# Reshaping a minibinder against a phosphate ABC transporter substrate-binding protein

Let us begin with a phenylalanine, projecting from a helix in an arginine-rich patch of our target, a phosphate ABC transporter substrate-binding protein from Zoogloeaceae. Every structure and binding change we will discuss was computed, and none was confirmed by measurement.

Here is the target: MAIHIVTAEQGHLRQLQRDEAELLFLGRRTTAADGTPVILIDLPAGPIRDRFYLLLTGKNPQQTRAYWSRQVFTGRARPPLEAHSIEQAIEWLLQTPGTVAYLPASNGDARLRVLMRLQ

And here is the starting minibinder, 67 residues long: QDEEDEDEEELEDLEGLSAEEQLYVYARLILRFLFAAAKGGGDSDGLRYALEWFMRRFMEAFERFAQ

A model of the two together, with the target as the first chain:
Amino acid sequence: MAIHIVTAEQGHLRQLQRDEAELLFLGRRTTAADGTPVILIDLPAGPIRDRFYLLLTGKNPQQTRAYWSRQVFTGRARPPLEAHSIEQAIEWLLQTPGTVAYLPASNGDARLRVLMRLQ
Amino acid sequence: QDEEDEDEEELEDLEGLSAEEQLYVYARLILRFLFAAAKGGGDSDGLRYALEWFMRRFMEAFERFAQ
């Protein structure tokens, strides 16, 4: 299953490097390398989210939950905003400037721009 | 501070816990942040965000336990 990191076609951000995306999705940065603020969207618990974090960060679901539980508990970072469905994630991408999410490549949408491809 | 250290240590072990054990951990964290928010301390948006985040993790653990 191929996964793409995406934003709105009209968005400012044109691309992401892998190390840049990893830092963002682990909450270690809140801006892209060009200084663009990024609002991250998470998909609901499930195989797509699990594969995304494994491919990008090398963490399995248990490691990912533990990592974010520690960040949330200490207040060091906030996790991505969790959409309740792929459809809601797409809606947020199109309605809110600066948002970035990940989707299966099969959910391609002409209104979205691919910033990075995983796998 | 001693209780924070114990909670933080348990979070380091979280990935080795069963779904039932994770329920108890998340339930305790939910109550901790709920009471902190009720006292009106500090960053209320941050406390509410943490509370909501742990509530979602609790529900995920419950679903795994109930299977």

The binder's three helices converged on that phenylalanine, target Phe73, with helix 3 also running past the target's Arg49, Arg65, Arg78 and Glu82. A script chose the substitutions, and each variant was compared with its parent sequence, the best design up to that point.

## E15Y+D45E

The thing to know about E15Y+D45E is that it weakened the predicted interaction. Binder Glu15, in helix 1, had rested against target Gln62, while Asp45, in helix 3, grazed target Arg78. The variant could not be placed reliably, so we cannot tell whether the new ring or the longer acid was responsible. The parent sequence stayed.

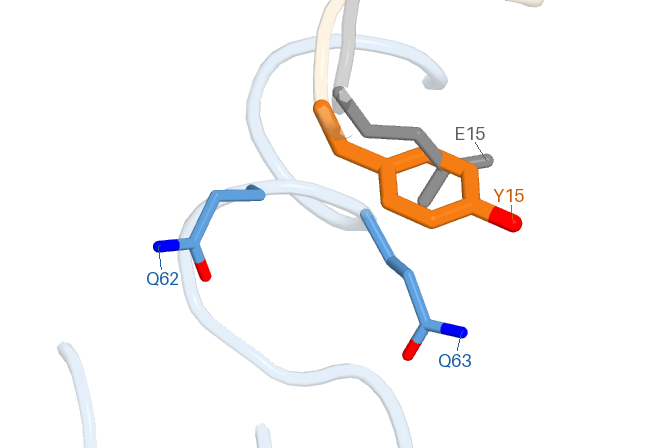
E15Y near target Gln62 and Gln63, with the old side chain gray, the new one orange and target residues blue. These views use one predicted model apiece and draw its polar contacts as dashes; some don't hold up in repeat predictions, and the text doesn't count them.

## E8D+F33Y

After E8D+F33Y, the binder was predicted to hold on about as tightly as the parent sequence. Its Glu8, in helix 1, and Phe33, in helix 2, had both leaned on target Phe73, which their replacements only brushed. A new contact between binder Glu15 and target Gln63 may have compensated. Neither substitution was kept.

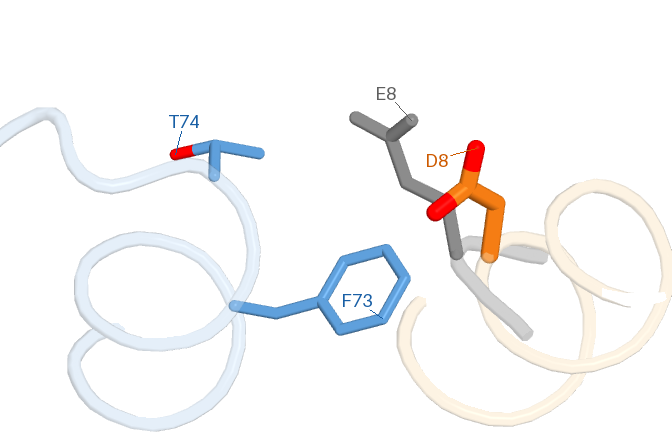
E8D beside target Phe73 and Thr74.

## R32M+E60I

With R32M+E60I present, the binder's hold was expected to loosen greatly. Its Arg32, in helix 2, had lain against target Phe73, and Glu60, in helix 3, had touched target Ala45 and formed a salt bridge with target Arg49. Isoleucine cannot pair charges, a plausible cost, but two residues changed and no dependable complex emerged. Both substitutions were dropped.

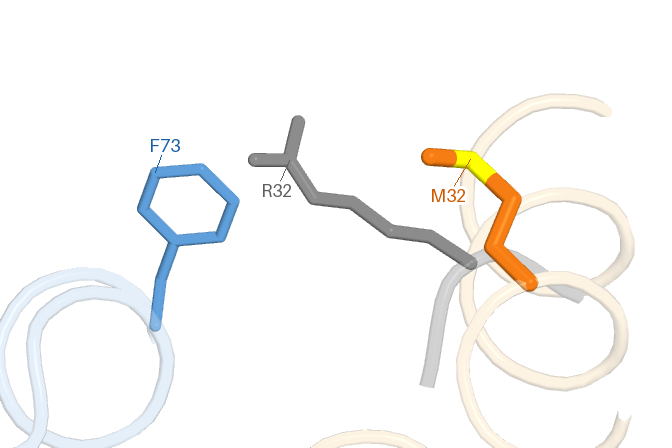
R32M beside target Phe73, with the variant laid onto the parent's pose.

## E12D

Relative to the parent sequence, E12D made the computed interaction stronger. Binder Glu12, in helix 1, had scarcely met target Arg70, whereas Asp12 formed a salt bridge with it. Notice that the charge did not change: the shorter side chain presumably positioned it better. This variant became the parent sequence.

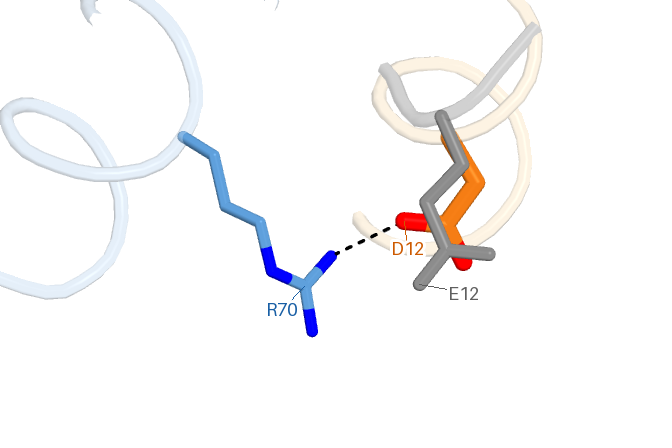
E12D beside target Arg70.

## R32I+Y49I

Applied to this binder, R32I+Y49I was predicted to be highly detrimental to binding. Binder Arg32 had bordered target Phe73, while Tyr49, in helix 3, had covered target Arg78 and Pro79 and hydrogen-bonded to that proline's backbone. Isoleucine offers neither arginine's reach nor tyrosine's flat face, so either loss could have mattered. The variant had no trustworthy placement and was set aside.

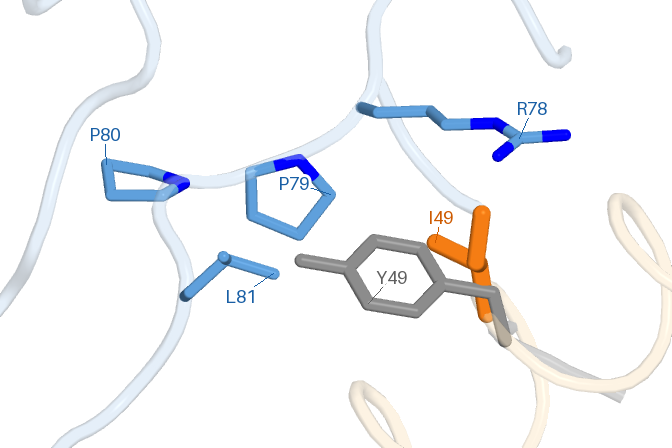
Y49I overlaid on the parent's pose, near target Arg78, Pro79, Pro80 and Leu81.

## F33Y+G46Q+W53I+R64Y

The thing to know about F33Y+G46Q+W53I+R64Y is that it sharply weakened the modelled interaction. Binder Trp53, in helix 3, had spanned target Trp68, Ser69, Val72 and Pro79. The binder's Phe33, Gly46 and Arg64 had sat by target Phe73, Arg78 and Arg65, respectively. Removing the broad tryptophan ring is a natural suspect, but four substitutions and an uncertain structure leave that unproven. None was retained.

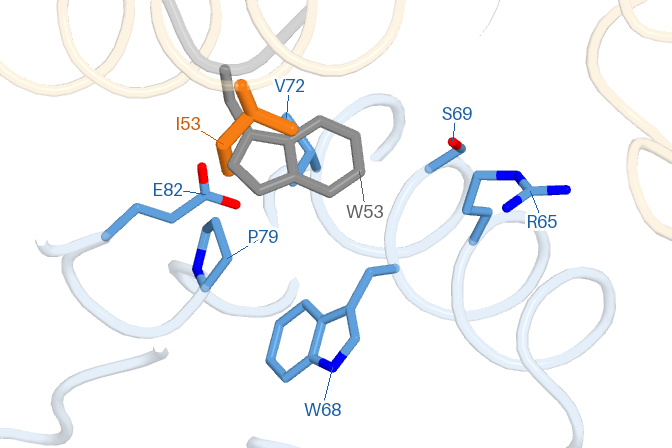
W53I superimposed on the parent's pose, among target residues including Trp68, Ser69, Val72 and Pro79.

## E15D

After E15D, the binder held on more loosely than the parent sequence in the prediction. Its Asp15 still met target Gln62, as Glu15 had, so the contacts do not explain the decline. The same shortening that had helped at binder position 12 was therefore rejected here.

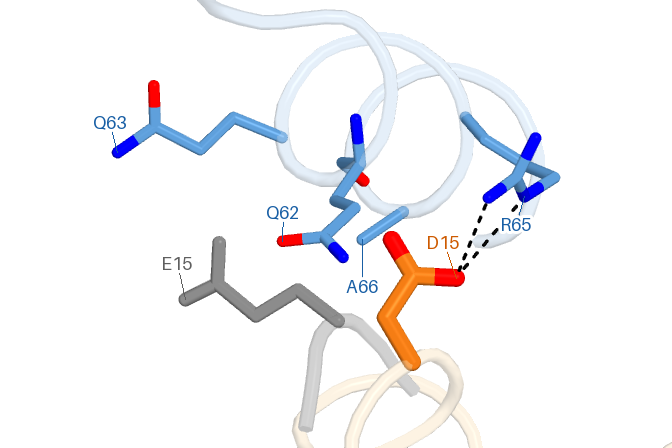
E15D near target Gln62, Gln63, Arg65 and Ala66.

## L11F+E15D+L29M+R56E

With L11F+E15D+L29M+R56E in place, the predicted hold loosened severely. Binder Leu11, in helix 1, and Leu29, in helix 2, had flanked target Phe73, and Arg56, in helix 3, had paired with target Glu82. Reversing that charge could introduce repulsion, and E15D had already been unfavorable alone. Without a credible bound structure, the causes remained tangled, and the parent sequence stood.

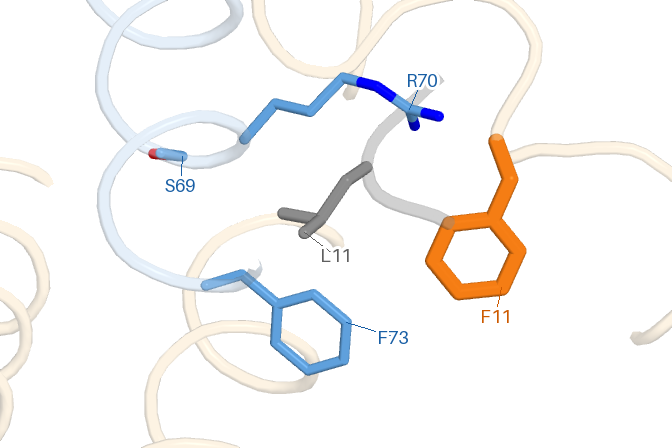
L11F mapped onto the parent's pose, beside target Ser69, Arg70 and Phe73.

## L14I

Relative to the parent sequence, L14I made the predicted interaction far weaker. Both side chains at this helix 1 position touched target Ala66. Elsewhere, binder Tyr49 lost target Pro79, while binder Glu4, Glu15 and Arg57 gained contacts, so the interface offers no clear account of so large a drop. Isoleucine branches close to the backbone and may have suited the helix less well. Leucine stayed.

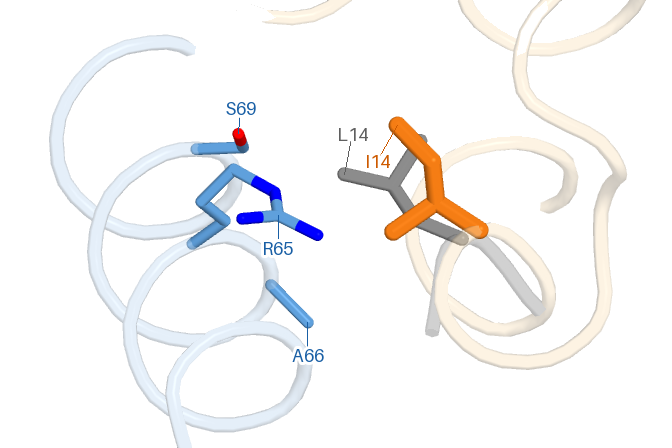
L14I beside target Arg65, Ala66 and Ser69.

## G46E+R57Q

Applied to this binder, G46E+R57Q was predicted to be highly beneficial for binding. In helix 3, Gly46 had hardly reached target Arg78, but Glu46 made a salt bridge to it. Binder Arg57 had paired with target Glu82 while sitting near the like charge of target Arg49; neutral Gln57 gave up both and lightly touched target Arg65.

Each substitution made the binder more negative opposite target arginines, which probably explains the gain, although we cannot divide the credit. Both were carried forward.

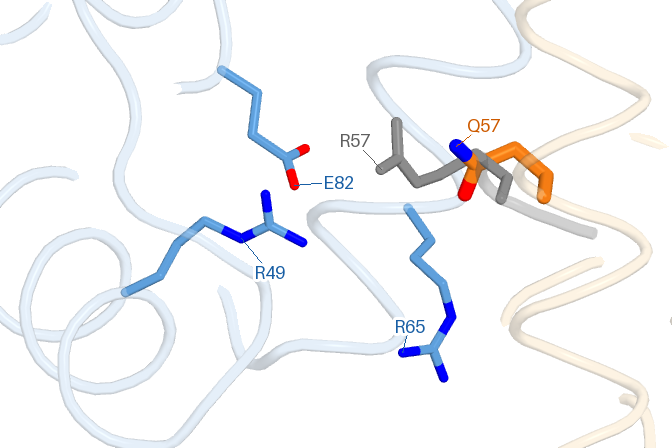
R57Q among target Arg49, Arg65 and Glu82.

## E8Y

The thing to know about E8Y is that it weakened the computed interaction. In this parent, binder Glu8 held target Arg70 through a salt bridge and a backbone hydrogen bond. Tyr8 lost both, though it still lay against target Arg70 and Phe73 and also reached Thr74. The extra packing apparently did not repay the loss, and the variant was discarded.

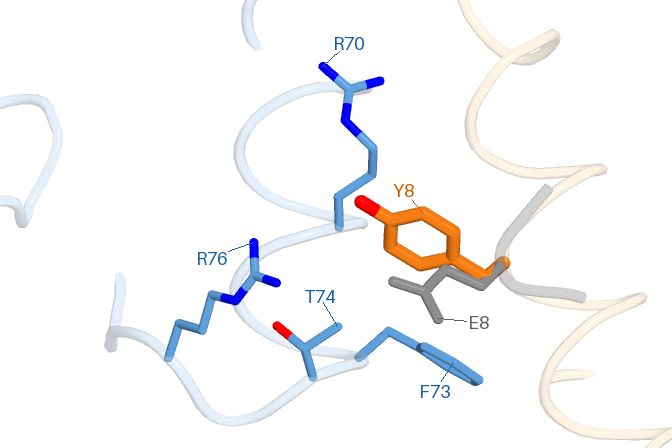
E8Y near target Arg70, Phe73, Thr74 and Arg76.

## L11F

After L11F alone, the binder was expected to hold on far more loosely than the parent sequence. Its Phe11 kept leucine's contacts with target Ser69 and Phe73 and added Arg70. Meanwhile, binder Glu8 lost its salt bridge to target Arg70 and its packing against both Arg70 and Phe73. The larger ring seems to have crowded out a neighbor, and Leu11 remained.

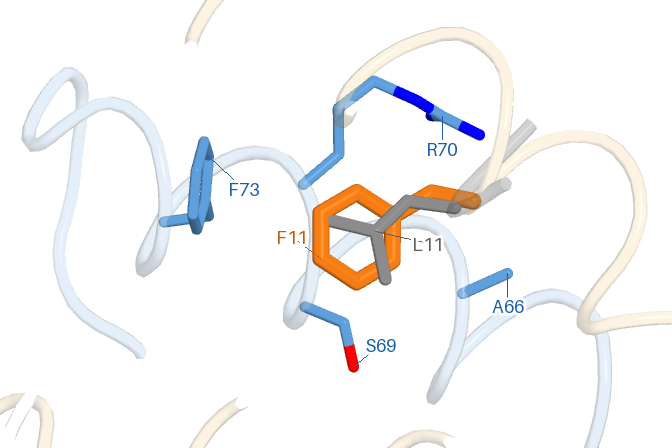
L11F among target Ala66, Ser69, Arg70 and Phe73.

## Y26R+D45W+E46Q+R64E

Once Y26R+D45W+E46Q+R64E was present, the modelled hold loosened drastically. Binder Tyr26, in helix 2, had hydrogen-bonded to target Ser69, Asp45 and Glu46 had faced target Arg78, and binder Arg64 had adjoined target Arg65. Stripping both acids from beside that target Arg78 may have hurt, as may replacing the tyrosine with a positive charge. No reliable arrangement was found to settle this, and nothing was kept.

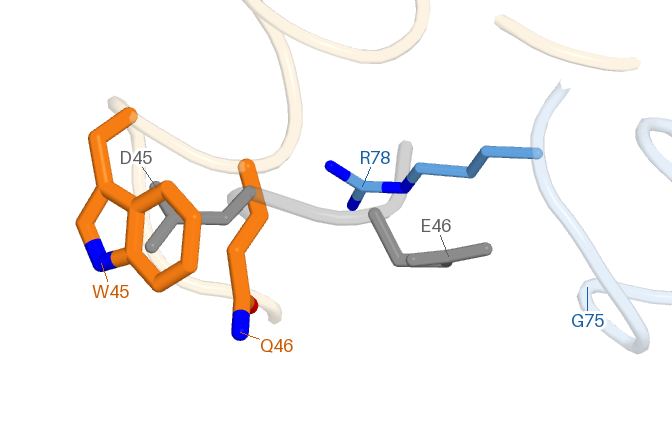
E46Q and D45W laid onto the parent's pose, near target Gly75 and Arg78.

## D7I+E8L+W53F+A61V

Relative to the parent sequence, D7I+E8L+W53F+A61V made the predicted interaction stronger. In helix 1, Ile7 and Leu8 put hydrocarbon against target Phe73 where acids had been, sacrificing Glu8's polar bonds to target Arg70. In helix 3, Phe53 kept tryptophan's packing partners, and Val61 reached target Arg65, where alanine had made no lasting contact.

Binder Leu14 and Tyr26 also settled against target Arg65, and binder Glu15 hydrogen-bonded to target Asn60. In exchange, binder Leu11, Glu15 and Arg64 lost packing with target Phe73, Gln63 and Arg65, respectively. Better nonpolar fit is a reasonable reading of the whole set, which became the parent sequence.

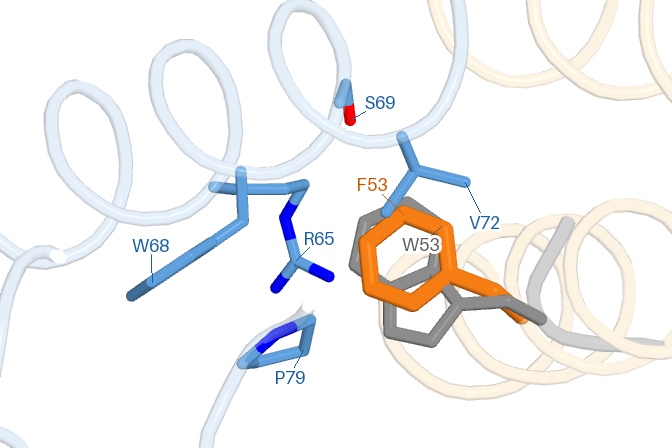
W53F among target Arg65, Trp68, Ser69, Val72 and Pro79.

## E4A+E15P+Y49F+R64E

Applied to this binder, E4A+E15P+Y49F+R64E was predicted to be roughly neutral for binding. In helix 1, Ala4 still touched target Phe73, while Pro15 lost the hydrogen bond to target Asn60 but added packing with Gln63. Binder Phe49 kept target Val72 and Arg78 and picked up Pro79. Binder Glu64 replaced a like-charge encounter with a salt bridge to target Arg65, and binder Arg56 paired again with target Glu82. Gains and losses may have cancelled, and the parent sequence stayed.

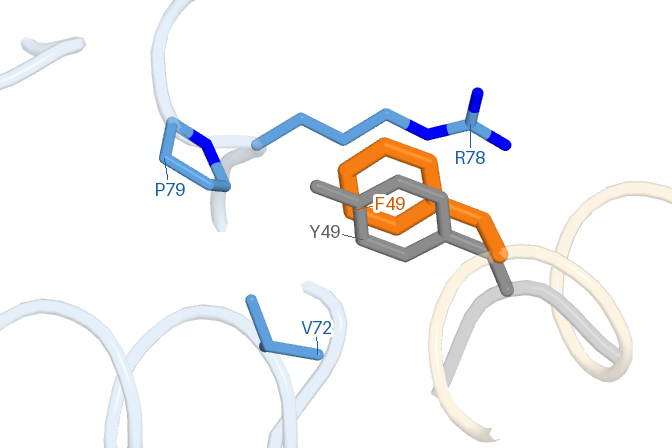
Y49F beside target Val72, Arg78 and Pro79.

## E4G+F53L+F54V+E60R

The thing to know about E4G+F53L+F54V+E60R is that it greatly weakened the predicted interaction. Binder Glu4 had touched target Phe73, and the helix 3 rings, Phe53 and Phe54, had covered the patch around target Ser69 and Val72. Binder Glu60 had bridged target Arg49 and Arg65. Smaller side chains and a reversed charge plausibly spoiled both packing and attraction, though the variant's position was too uncertain to check. It was dropped.

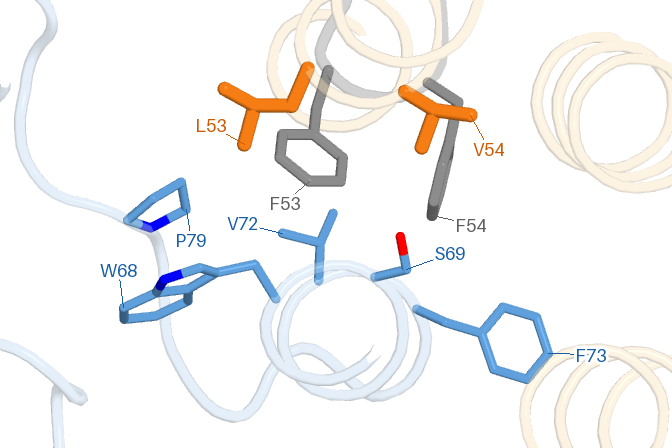
F53L and F54V overlaid on the parent's pose, near target Trp68, Ser69, Val72, Phe73 and Pro79.

## E12D+G46E+R57Q+D7I+E8L+W53F+A61V

These accumulated substitutions gave the best design overall, with a confidently modelled interface and far better predicted binding than the start.

Here is its sequence: QDEEDEILEELDDLEGLSAEEQLYVYARLILRFLFAAAKGGGDSDELRYALEFFMRQFMEVFERFAQ

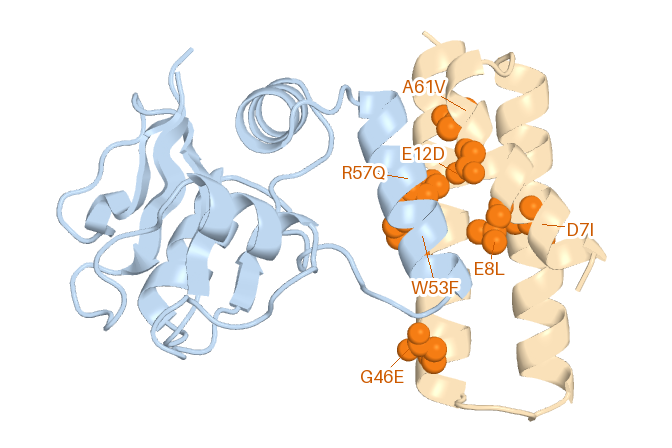
The final complex, with the target pale blue, the binder pale orange and side chains that differ from the start as orange spheres.

So what does this target want? The predictions favored a largely nonpolar collar around target Phe73, including binder Ile7, Leu8, Leu29, Phe33 and Phe54. Next to it, they favored an aromatic residue at binder position 53, over target Trp68, Ser69, Val72 and Pro79; tryptophan and phenylalanine both served. Every retained design also had a ring at binder position 49 and kept Tyr26, the hydrogen-bond partner of target Ser69.

Around that core, the predictions favored binder acids facing target arginines: Asp12 against Arg70, Asp45 and Glu46 against Arg78, and Glu60 against Arg49 and Arg65, with the binder's neutral Gln57 nearby.

The clearest things to avoid came from single substitutions in the binder: aromatic bulk at positions 8 and 11, isoleucine at 14 and aspartate at 15. More tentatively, because those changes came in groups, the predictions argued against trading the helix 3 rings for smaller aliphatic side chains, or removing the acids that helix presented to the target's arginines.